# Substitutions in a minibinder against a Pseudomonas ATPase

The target was an ATPase from Pseudomonas, or possibly a single domain of it. Its binding site ran across several strands and their adjoining loops, mixing small hydrophobic side chains with polar and charged ones.

Target sequence: MDKYQESQKNKLFKTSPHDPYCLQRIEGSAVCSQCGAVYQAGNWTWSRPENTVVHSAQEMTCPACRRIHDNMPAGTLTLSGSFLQKHRNEIIHLMEHTEEKEKTDHALERIIKLTDSAGELIVTTTGIHLASRLGHALESAFKGTSDYRYSENEYGVSIHWTRDK

Starting minibinder, 67 residues: GPYSEEERAFMEVYLMVLAKIHMRRNGVPATPELLARLRRIARERLAAGGATFAEILQELYRIIEQQ

This is the structural model for those sequences.
Amino acid sequence: MDKYQESQKNKLFKTSPHDPYCLQRIEGSAVCSQCGAVYQAGNWTWSRPENTVVHSAQEMTCPACRRIHDNMPAGTLTLSGSFLQKHRNEIIHLMEHTEEKEKTDHALERIIKLTDSAGELIVTTTGIHLASRLGHALESAFKGTSDYRYSENEYGVSIHWTRDK
Amino acid sequence: GPYSEEERAFMEVYLMVLAKIHMRRNGVPATPELLARLRRIARERLAAGGATFAEILQELYRIIEQQ
Repeated sequence: MDKYQESQKNKLFKTSPHDPYCLQRIEGSAVCSQCGAVYQAGNWTWSRPENTVVHSAQEMTCPACRRIHDNMPAGTLTLSGSFLQKHRNEIIHLMEHTEEKEKTDHALERIIKLTDSAGELIVTTTGIHLASRLGHALESAFKGTSDYRYSENEYGVSIHWTRDK
Repeated sequence: GPYSEEERAFMEVYLMVLAKIHMRRNGVPATPELLARLRRIARERLAAGGATFAEILQELYRIIEQQ
């Protein structure tokens, strides 16, 4: 079995950890009191009610807003290098644009905060997919070097991106 | 045509959630009197059936912004 076949086999038998914030069983429909996302049939979306099959109405807090409130990120992206210091505004604009695109179709994928620490920029997200999209967007727009580490035992990803010059 | 009772109940909940979010973003206190006024308007407009969800929401936003 070559490396490619082994990689595909690993995907088939290895499952990603479940997001512990998404384990709550919800009967019917709900609306997030913090952000307005709508829960229906297993999914949170930005749906308008005209397109929603209504069962029952309840207010609650969606998994993304709970992670924000708890400051419990699923994704952490750490940016470093001298390019960051020179091009901070361009990098932030790219990340905000990437979030806007991802959030449109995936209501639970959001940036929690950006923090400067020891010359690095640390970006946290409510979902692992947005974190990965941010890493790929940085590589596509600015090249640099990235390292992705997905957790085996919990829902999470840590990404380190660096570029000098 | 008019919405079902179940649809109106959901839309009222959703309109009020969005109105409260708008109040927070604009620094408008969510007093019981303002909330009752907004809910009454939403309920009446949904029962009448002539306005879209978006139109009703914009009416609520205008009231909030006038506070």

All structures and outcomes here were computed predictions, with no experimental measurements behind them.

The starting binder engaged the site mainly through helix 1. Its Phe10, Val13, Tyr14 and Val17 covered a surface that included target Val31, Val38, Val54 and Ala57. Farther along, binder Lys20 formed a salt bridge with target Glu59, binder Ile21 rested against target Gln34 and Cys35, and binder Arg24 hydrogen-bonded to the backbone of target Ser33. Binder Phe53, in helix 3, met target Arg48, Pro49 and Glu50. Each variant was built from the running best and compared with it.

## Variant 1: V17M

Introducing V17M was predicted to lower binding sharply. In the starting design, binder Val17 sat against target Val31, Ser33 and Glu59. Methionine is longer and more flexible, and it may not have fitted the space that valine occupied, although the variant could not be placed reliably enough to check. The starting design remained the running best.

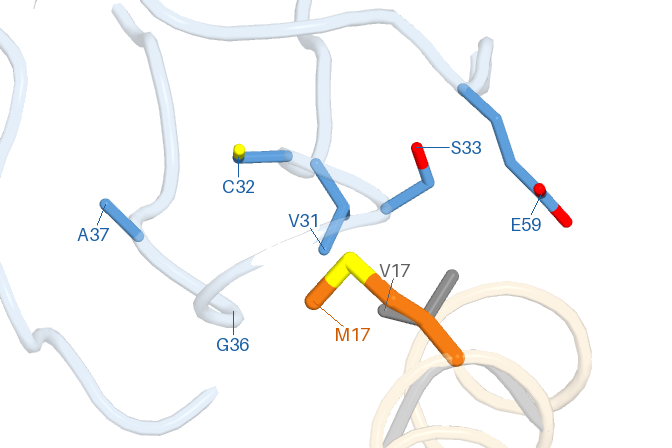
V17M laid onto the earlier design's pose near target Val31, Ser33 and Glu59, with the old side chain gray, the new one orange and target residues blue. Each close-up shows one of several predicted models, with close polar atoms joined by dashes; the text goes by what most predictions agree on, which may be fewer bonds.

## Variant 2: E6S

With the E6S variant, predicted binding stayed about the same. Binder Glu6, early in helix 1, only grazed target Val54 and His55, and serine made similarly faint contact with those residues and target Val53. The acidic side chain apparently contributed little at this edge of the interface. E6S was not kept.

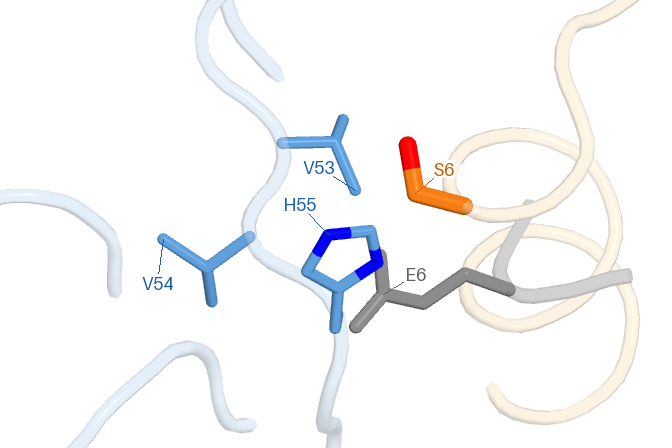
E6S beside target Val53, Val54 and His55.

## Variant 3: V13K and Y14H

The pair V13K and Y14H was flagged in the predictions as much looser than the running best. Binder Val13 had rested on target Ala57, while binder Tyr14 had covered target Val31, Val38, Arg48 and Pro49 and hydrogen-bonded to the backbone of target Ser47. No dependable pose emerged. Lysine could be costly at a nonpolar contact, and histidine has less reach than tyrosine, but their effects could not be separated. The pair was dropped.

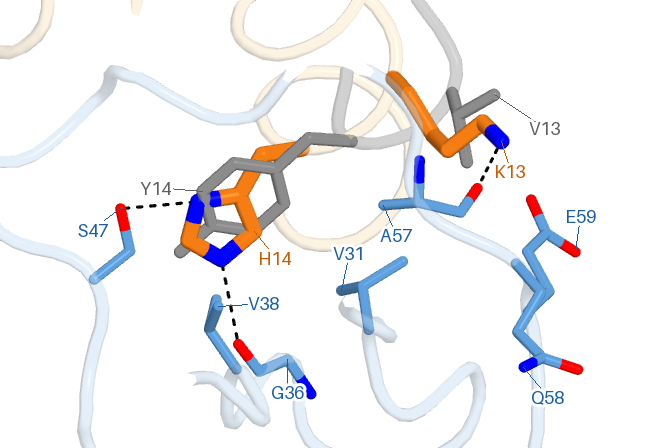
V13K and Y14H with target Val31, Val38, Ser47 and Ala57.

## Variant 4: E6W and I21S

It seemed that E6W with I21S left predicted affinity lower. A bulky ring replaced the binder's peripheral Glu6, and a small polar side chain replaced its Ile21, which had leaned on target Gln34 and Cys35. Either added bulk or lost packing could have mattered, and the variant's position on the target was uncertain. The running best did not change.

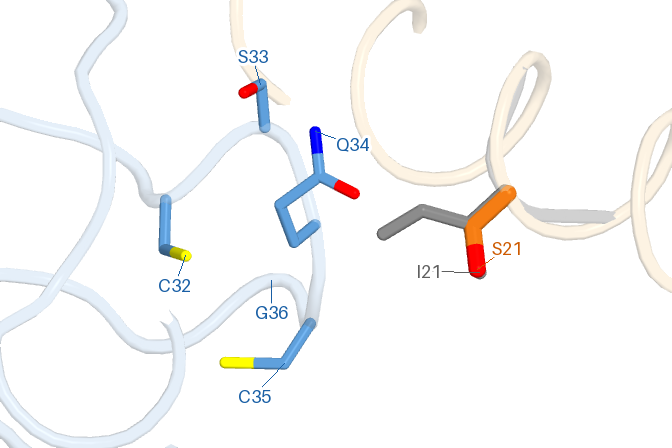
I21S laid onto the earlier design's pose near target Ser33, Gln34 and Cys35.

## Variant 5: M11D

Bearing the M11D substitution, the binder was predicted to bind much more strongly. Its Met11, in helix 1, had merely brushed target Pro49 and Glu50, whereas Asp11 formed a salt bridge with target Arg48. Binder Phe10 also gained contact with that arginine, and binder Tyr14 gained a hydrogen bond to the backbone of target Trp46.

A carboxylate complements arginine in both charge and hydrogen bonding, so the new pair plausibly secured this target loop against the helix. M11D was carried forward in the new running best.

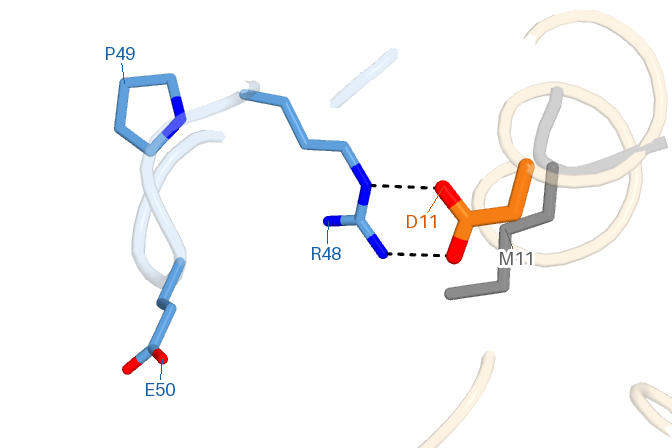
M11D beside target Arg48, Pro49 and Glu50.

## Variant 6: Y3D

Y3D appeared to render the binder less potent than the running best in predicted binding. Binder Tyr3, in the loop before helix 1, lightly touched target Arg48, and aspartate made no lasting target contact. So small a contact change did not readily explain the loss, but another acid was evidently not helpful by its charge alone. Tyr3 stayed.

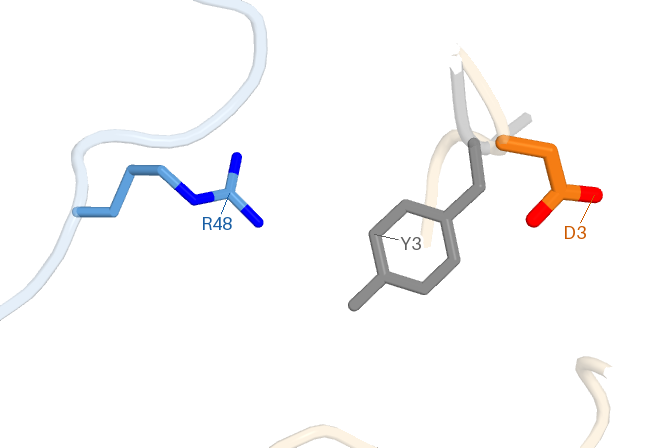
Y3D with target Arg48.

## Variant 7: F10V

Introducing F10V greatly lowered computed binding. Binder Phe10 had spanned target Ser29, Val31, Val38, Arg48, Val54 and Ala57, whereas valine reached only target Val54, Ser56 and Ala57. Neighbouring contacts shifted too: binder Tyr14 exchanged its hydrogen bond to target Trp46 for one to target Ser29, and binder Val17 lost target Ser33. Binder Glu6 gained a hydrogen bond to target His55, without rescuing the variant. Valine was probably too small to bridge the patch, and Phe10 was retained.

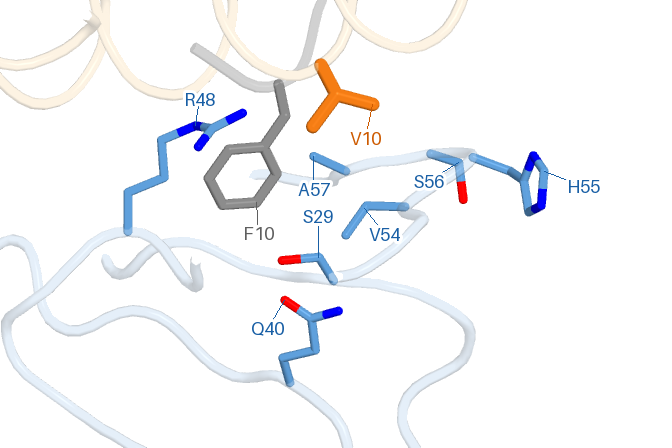
F10V among target Ser29, Arg48, Val54, Ser56 and Ala57.

## Variant 8: A54E

For the A54E variant, the prediction was roughly unchanged binding. Binder position 54 lay in helix 3, and neither alanine nor glutamate held a contact with the target, so the added charge presumably had no partner there. The substitution was not adopted.

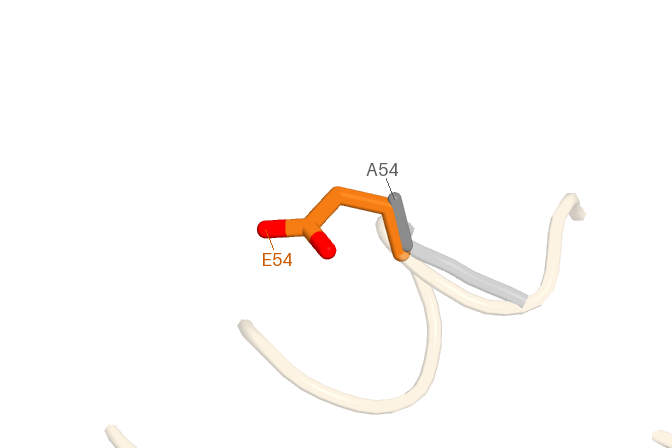
A54E, with no target residue close enough to be drawn.

## Variant 9: F10N and K20E

F10N with K20E registered as far looser than the running best in the predictions. Asparagine removed the broad aromatic surface of binder Phe10, and glutamate reversed the charge of binder Lys20, which had paired with target Glu59. Lost packing and charge repulsion were both plausible causes, though no trustworthy pose was available to examine. Both substitutions were discarded.

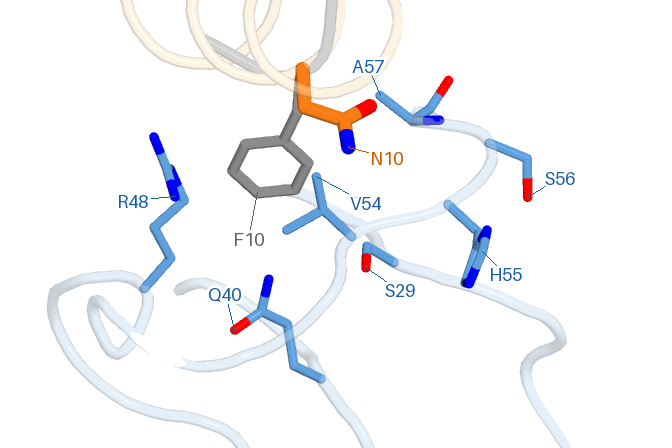
F10N laid onto the earlier design's pose near target Ser29, Arg48, Val54 and Ala57.

## Variant 10: E6I and D11W

It appeared that E6I and D11W together left modelled affinity much lower. Binder Ile6 settled against target His55 and binder Trp11 against target Pro49, but target Arg48 lost both its salt bridge to position 11 and its contact with binder Phe10. The new nonpolar contacts seemed a poor exchange for the charge pair, although neither substitution was tested alone. The running best stood.

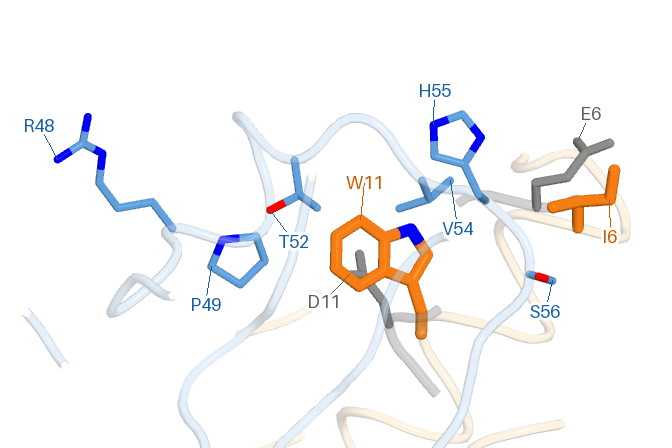
E6I and D11W with target Arg48, Pro49, Val54 and His55.

## Variant 11: D11M and V17F

Carrying D11M and V17F, the binder was expected to bind far less strongly. Restoring binder Met11 removed the acid that paired with target Arg48, while phenylalanine added bulk where binder Val17 had met target Val31, Ser33 and Glu59. The complex could not be modelled with confidence, but the outcome agreed with the earlier single substitutions at these positions. Asp11 and Val17 remained.

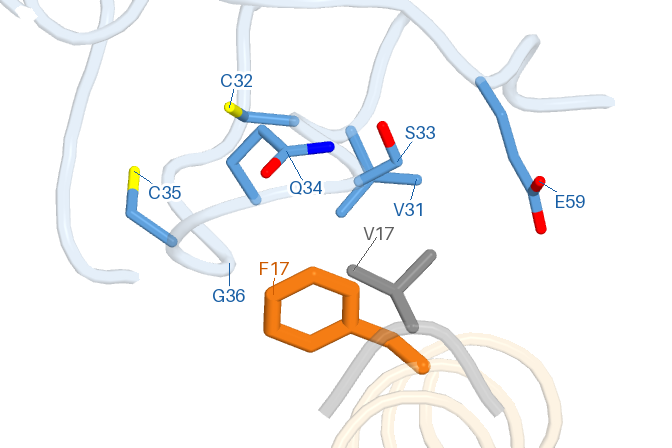
V17F near target Val31, Ser33 and Glu59.

## Variant 12: A9L

Relative to the running best, A9L seemed to make the binder less potent in computed binding. Binder Ala9, in helix 1, only skimmed target Ala57, and the larger leucine found no persistent target contact. The contacts offered no clear reason for the decline. Ala9 was kept.

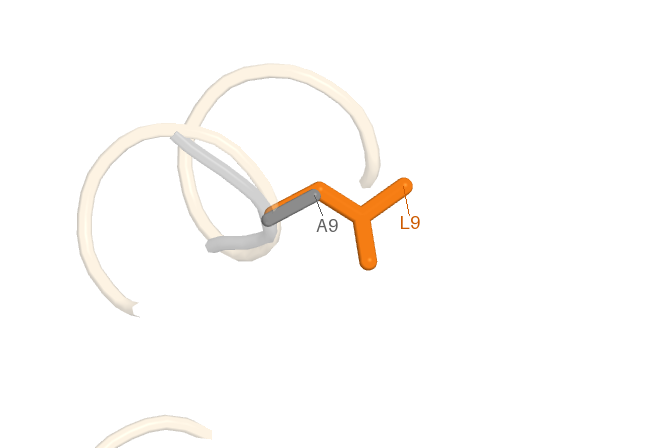
A9L, with no target residue near enough to be shown.

## Variant 13: Y14H and A51Q

Introducing Y14H with A51Q raised predicted binding. Binder Tyr14 had lain against target Val31, Val38 and Ser47 and hydrogen-bonded to the backbone of target Trp46. Histidine kept the valine contacts and bonded instead to the backbone of target Gly36, while binder Glu7 gained contact with target Arg48. Binder position 51, in a loop, had no stable target contact before or after.

The shorter polar ring may have suited the strand backbone, but a contribution from Gln51 could not be excluded. Y14H had also appeared in variant 3, with a different partner and without Asp11, so that loss had not established that histidine was unsuitable. Both substitutions joined M11D in the running best.

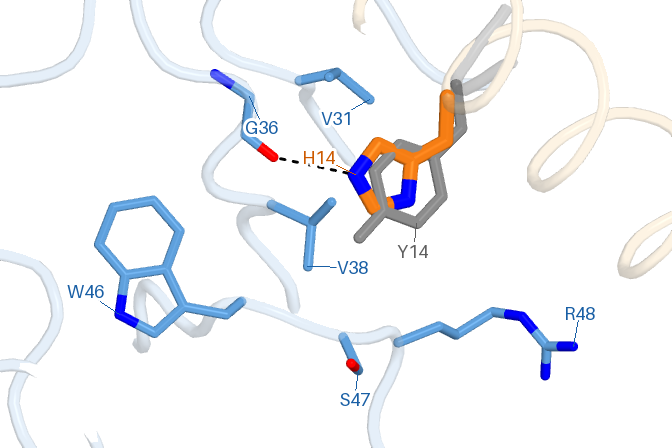
Y14H with target Val31, Gly36, Val38 and Trp46.

## Variant 14: I21S

As for the I21S variant, it was predicted to bind far worse. Binder Ile21 had nestled against target Ser33, Gln34 and Cys35, while serine kept only a glancing contact with Gln34. Unlike variant 4, this one isolated the substitution, and it suggested that even this partly polar stretch of the target needed a sizeable side chain to cover it. Ile21 stayed.

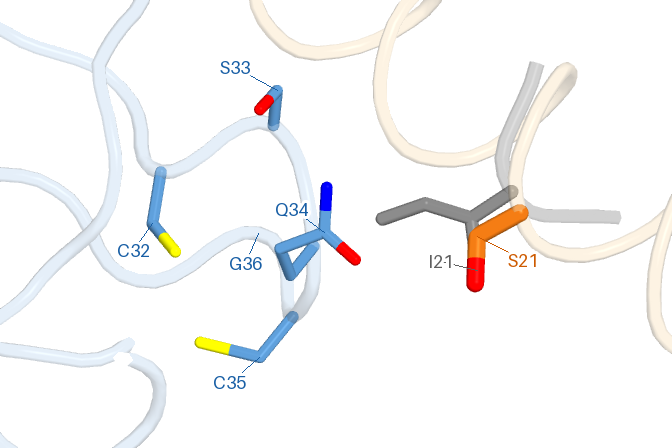
I21S beside target Ser33, Gln34 and Cys35.

## Variant 15: E6D

E6D came out as probably indistinguishable from the running best in predicted binding. Aspartate preserved the charge of binder Glu6 on a shorter side chain, and both residues scarcely reached target Val54. This fitted the tolerance seen with serine, and the substitution was not carried forward.

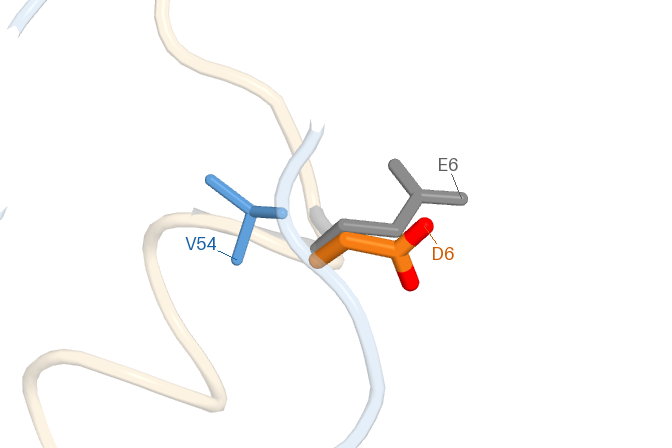
E6D beside target Val54.

## Variant 16: F10N

By the predictions, F10N left affinity far lower. A small polar amide replaced the binder's ring on the patch around target Val31, Val38 and Val54, and no reliable bound arrangement was found. The loss thus occurred without K20E. Together with F10V, it pointed to a need for a large hydrophobic side chain here. The running best kept Phe10.

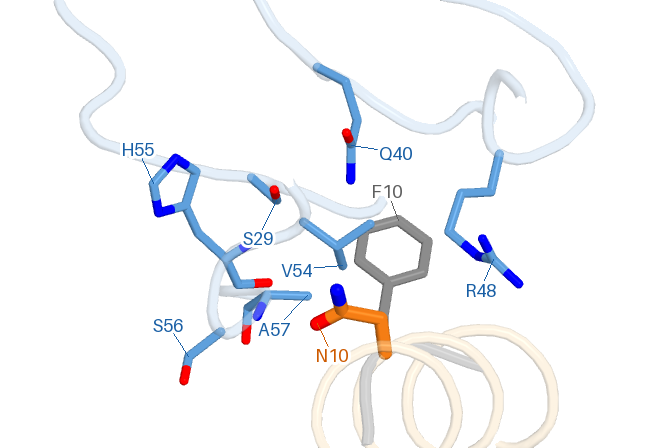
F10N laid onto the earlier design's pose among target Ser29, Gln40, Arg48 and Val54.

## Variant 17: D11L and I21V

With D11L and I21V in place, the binder was predicted to bind much less strongly. Its Leu11 only brushed target Arg48 and could form no salt bridge. Its Val21 kept target Cys35 but lost target Ser33 and Gln34. Binder Leu18 gained contact with target Gly36, and binder Arg24 a hydrogen bond to the backbone of target Gln34, apparently without compensating. Either substitution could have driven the loss, and neither was kept.

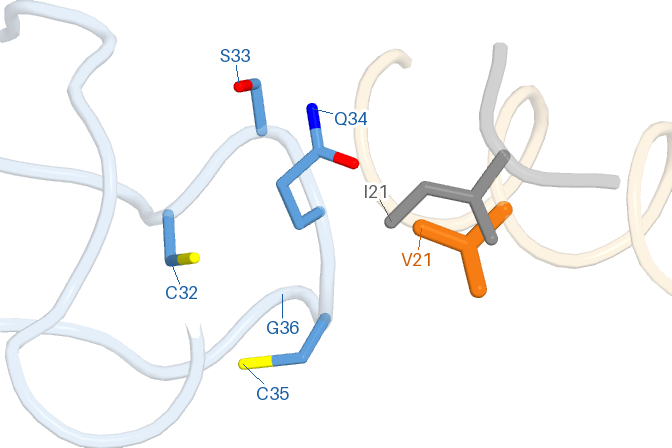
I21V near target Ser33, Gln34, Cys35 and Gly36.

## Variant 18: E5P and E6D

E5P with E6D appeared to leave the binder about as potent as the running best in modelled binding. Binder position 5 made no regular target contact with either residue, and binder Asp6 again just grazed target Val54. Proline often disrupts helices but is better tolerated near their start, which may have applied here. The pair was not adopted.

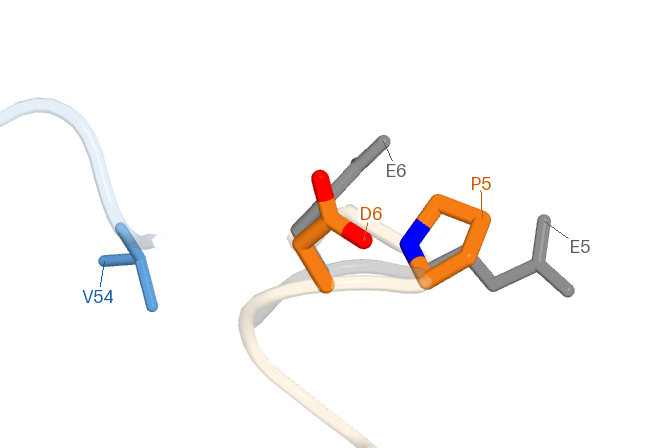
E5P and E6D with target Val54.

## The final design and what the target wanted

The overall best was variant 13, which carried M11D, Y14H and A51Q. It was predicted to bind far better than the starting design, with a confidently modelled interface.

Final sequence: GPYSEEERAFDEVHLMVLAKIHMRRNGVPATPELLARLRRIARERLAAGGQTFAEILQELYRIIEQQ

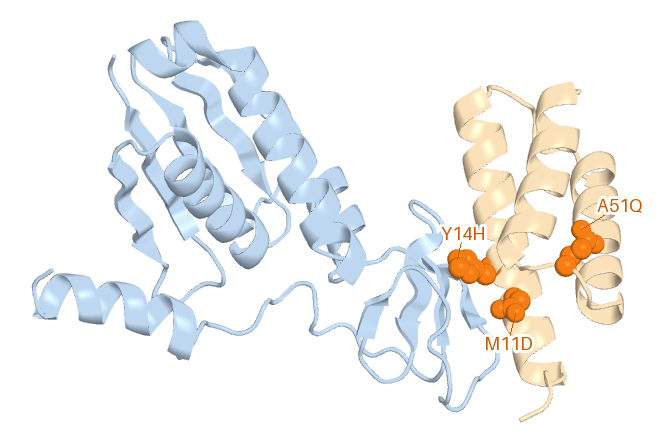
The final complex, with the target pale blue, the binder pale orange and the side chains that differ from the start as orange spheres.

The predictions favored an interface carried by binder helix 1. They called for a large hydrophobic ring at position 10 across target Val31, Val38 and Val54, and an aspartate at position 11 to pair with target Arg48, which binder Glu7 also salt-bridged in the final design. They preferred a compact valine at binder position 17 and the fuller isoleucine at position 21, against target Ser33 through Cys35. Binder Val13 covered target Ala57, while binder His14 and Arg24 hydrogen-bonded to the target backbone at Gly36 and Ser33, respectively, although histidine was favored only in company with Gln51.

The changes to avoid, by these predictions, were shrinking binder Phe10 or Ile21, enlarging Val17, and trading Asp11 for a nonpolar residue. Y3D and A9L were also unfavorable despite their marginal contacts, whereas small polar residues at binder position 6, proline at 5 and glutamate at 54 made little difference.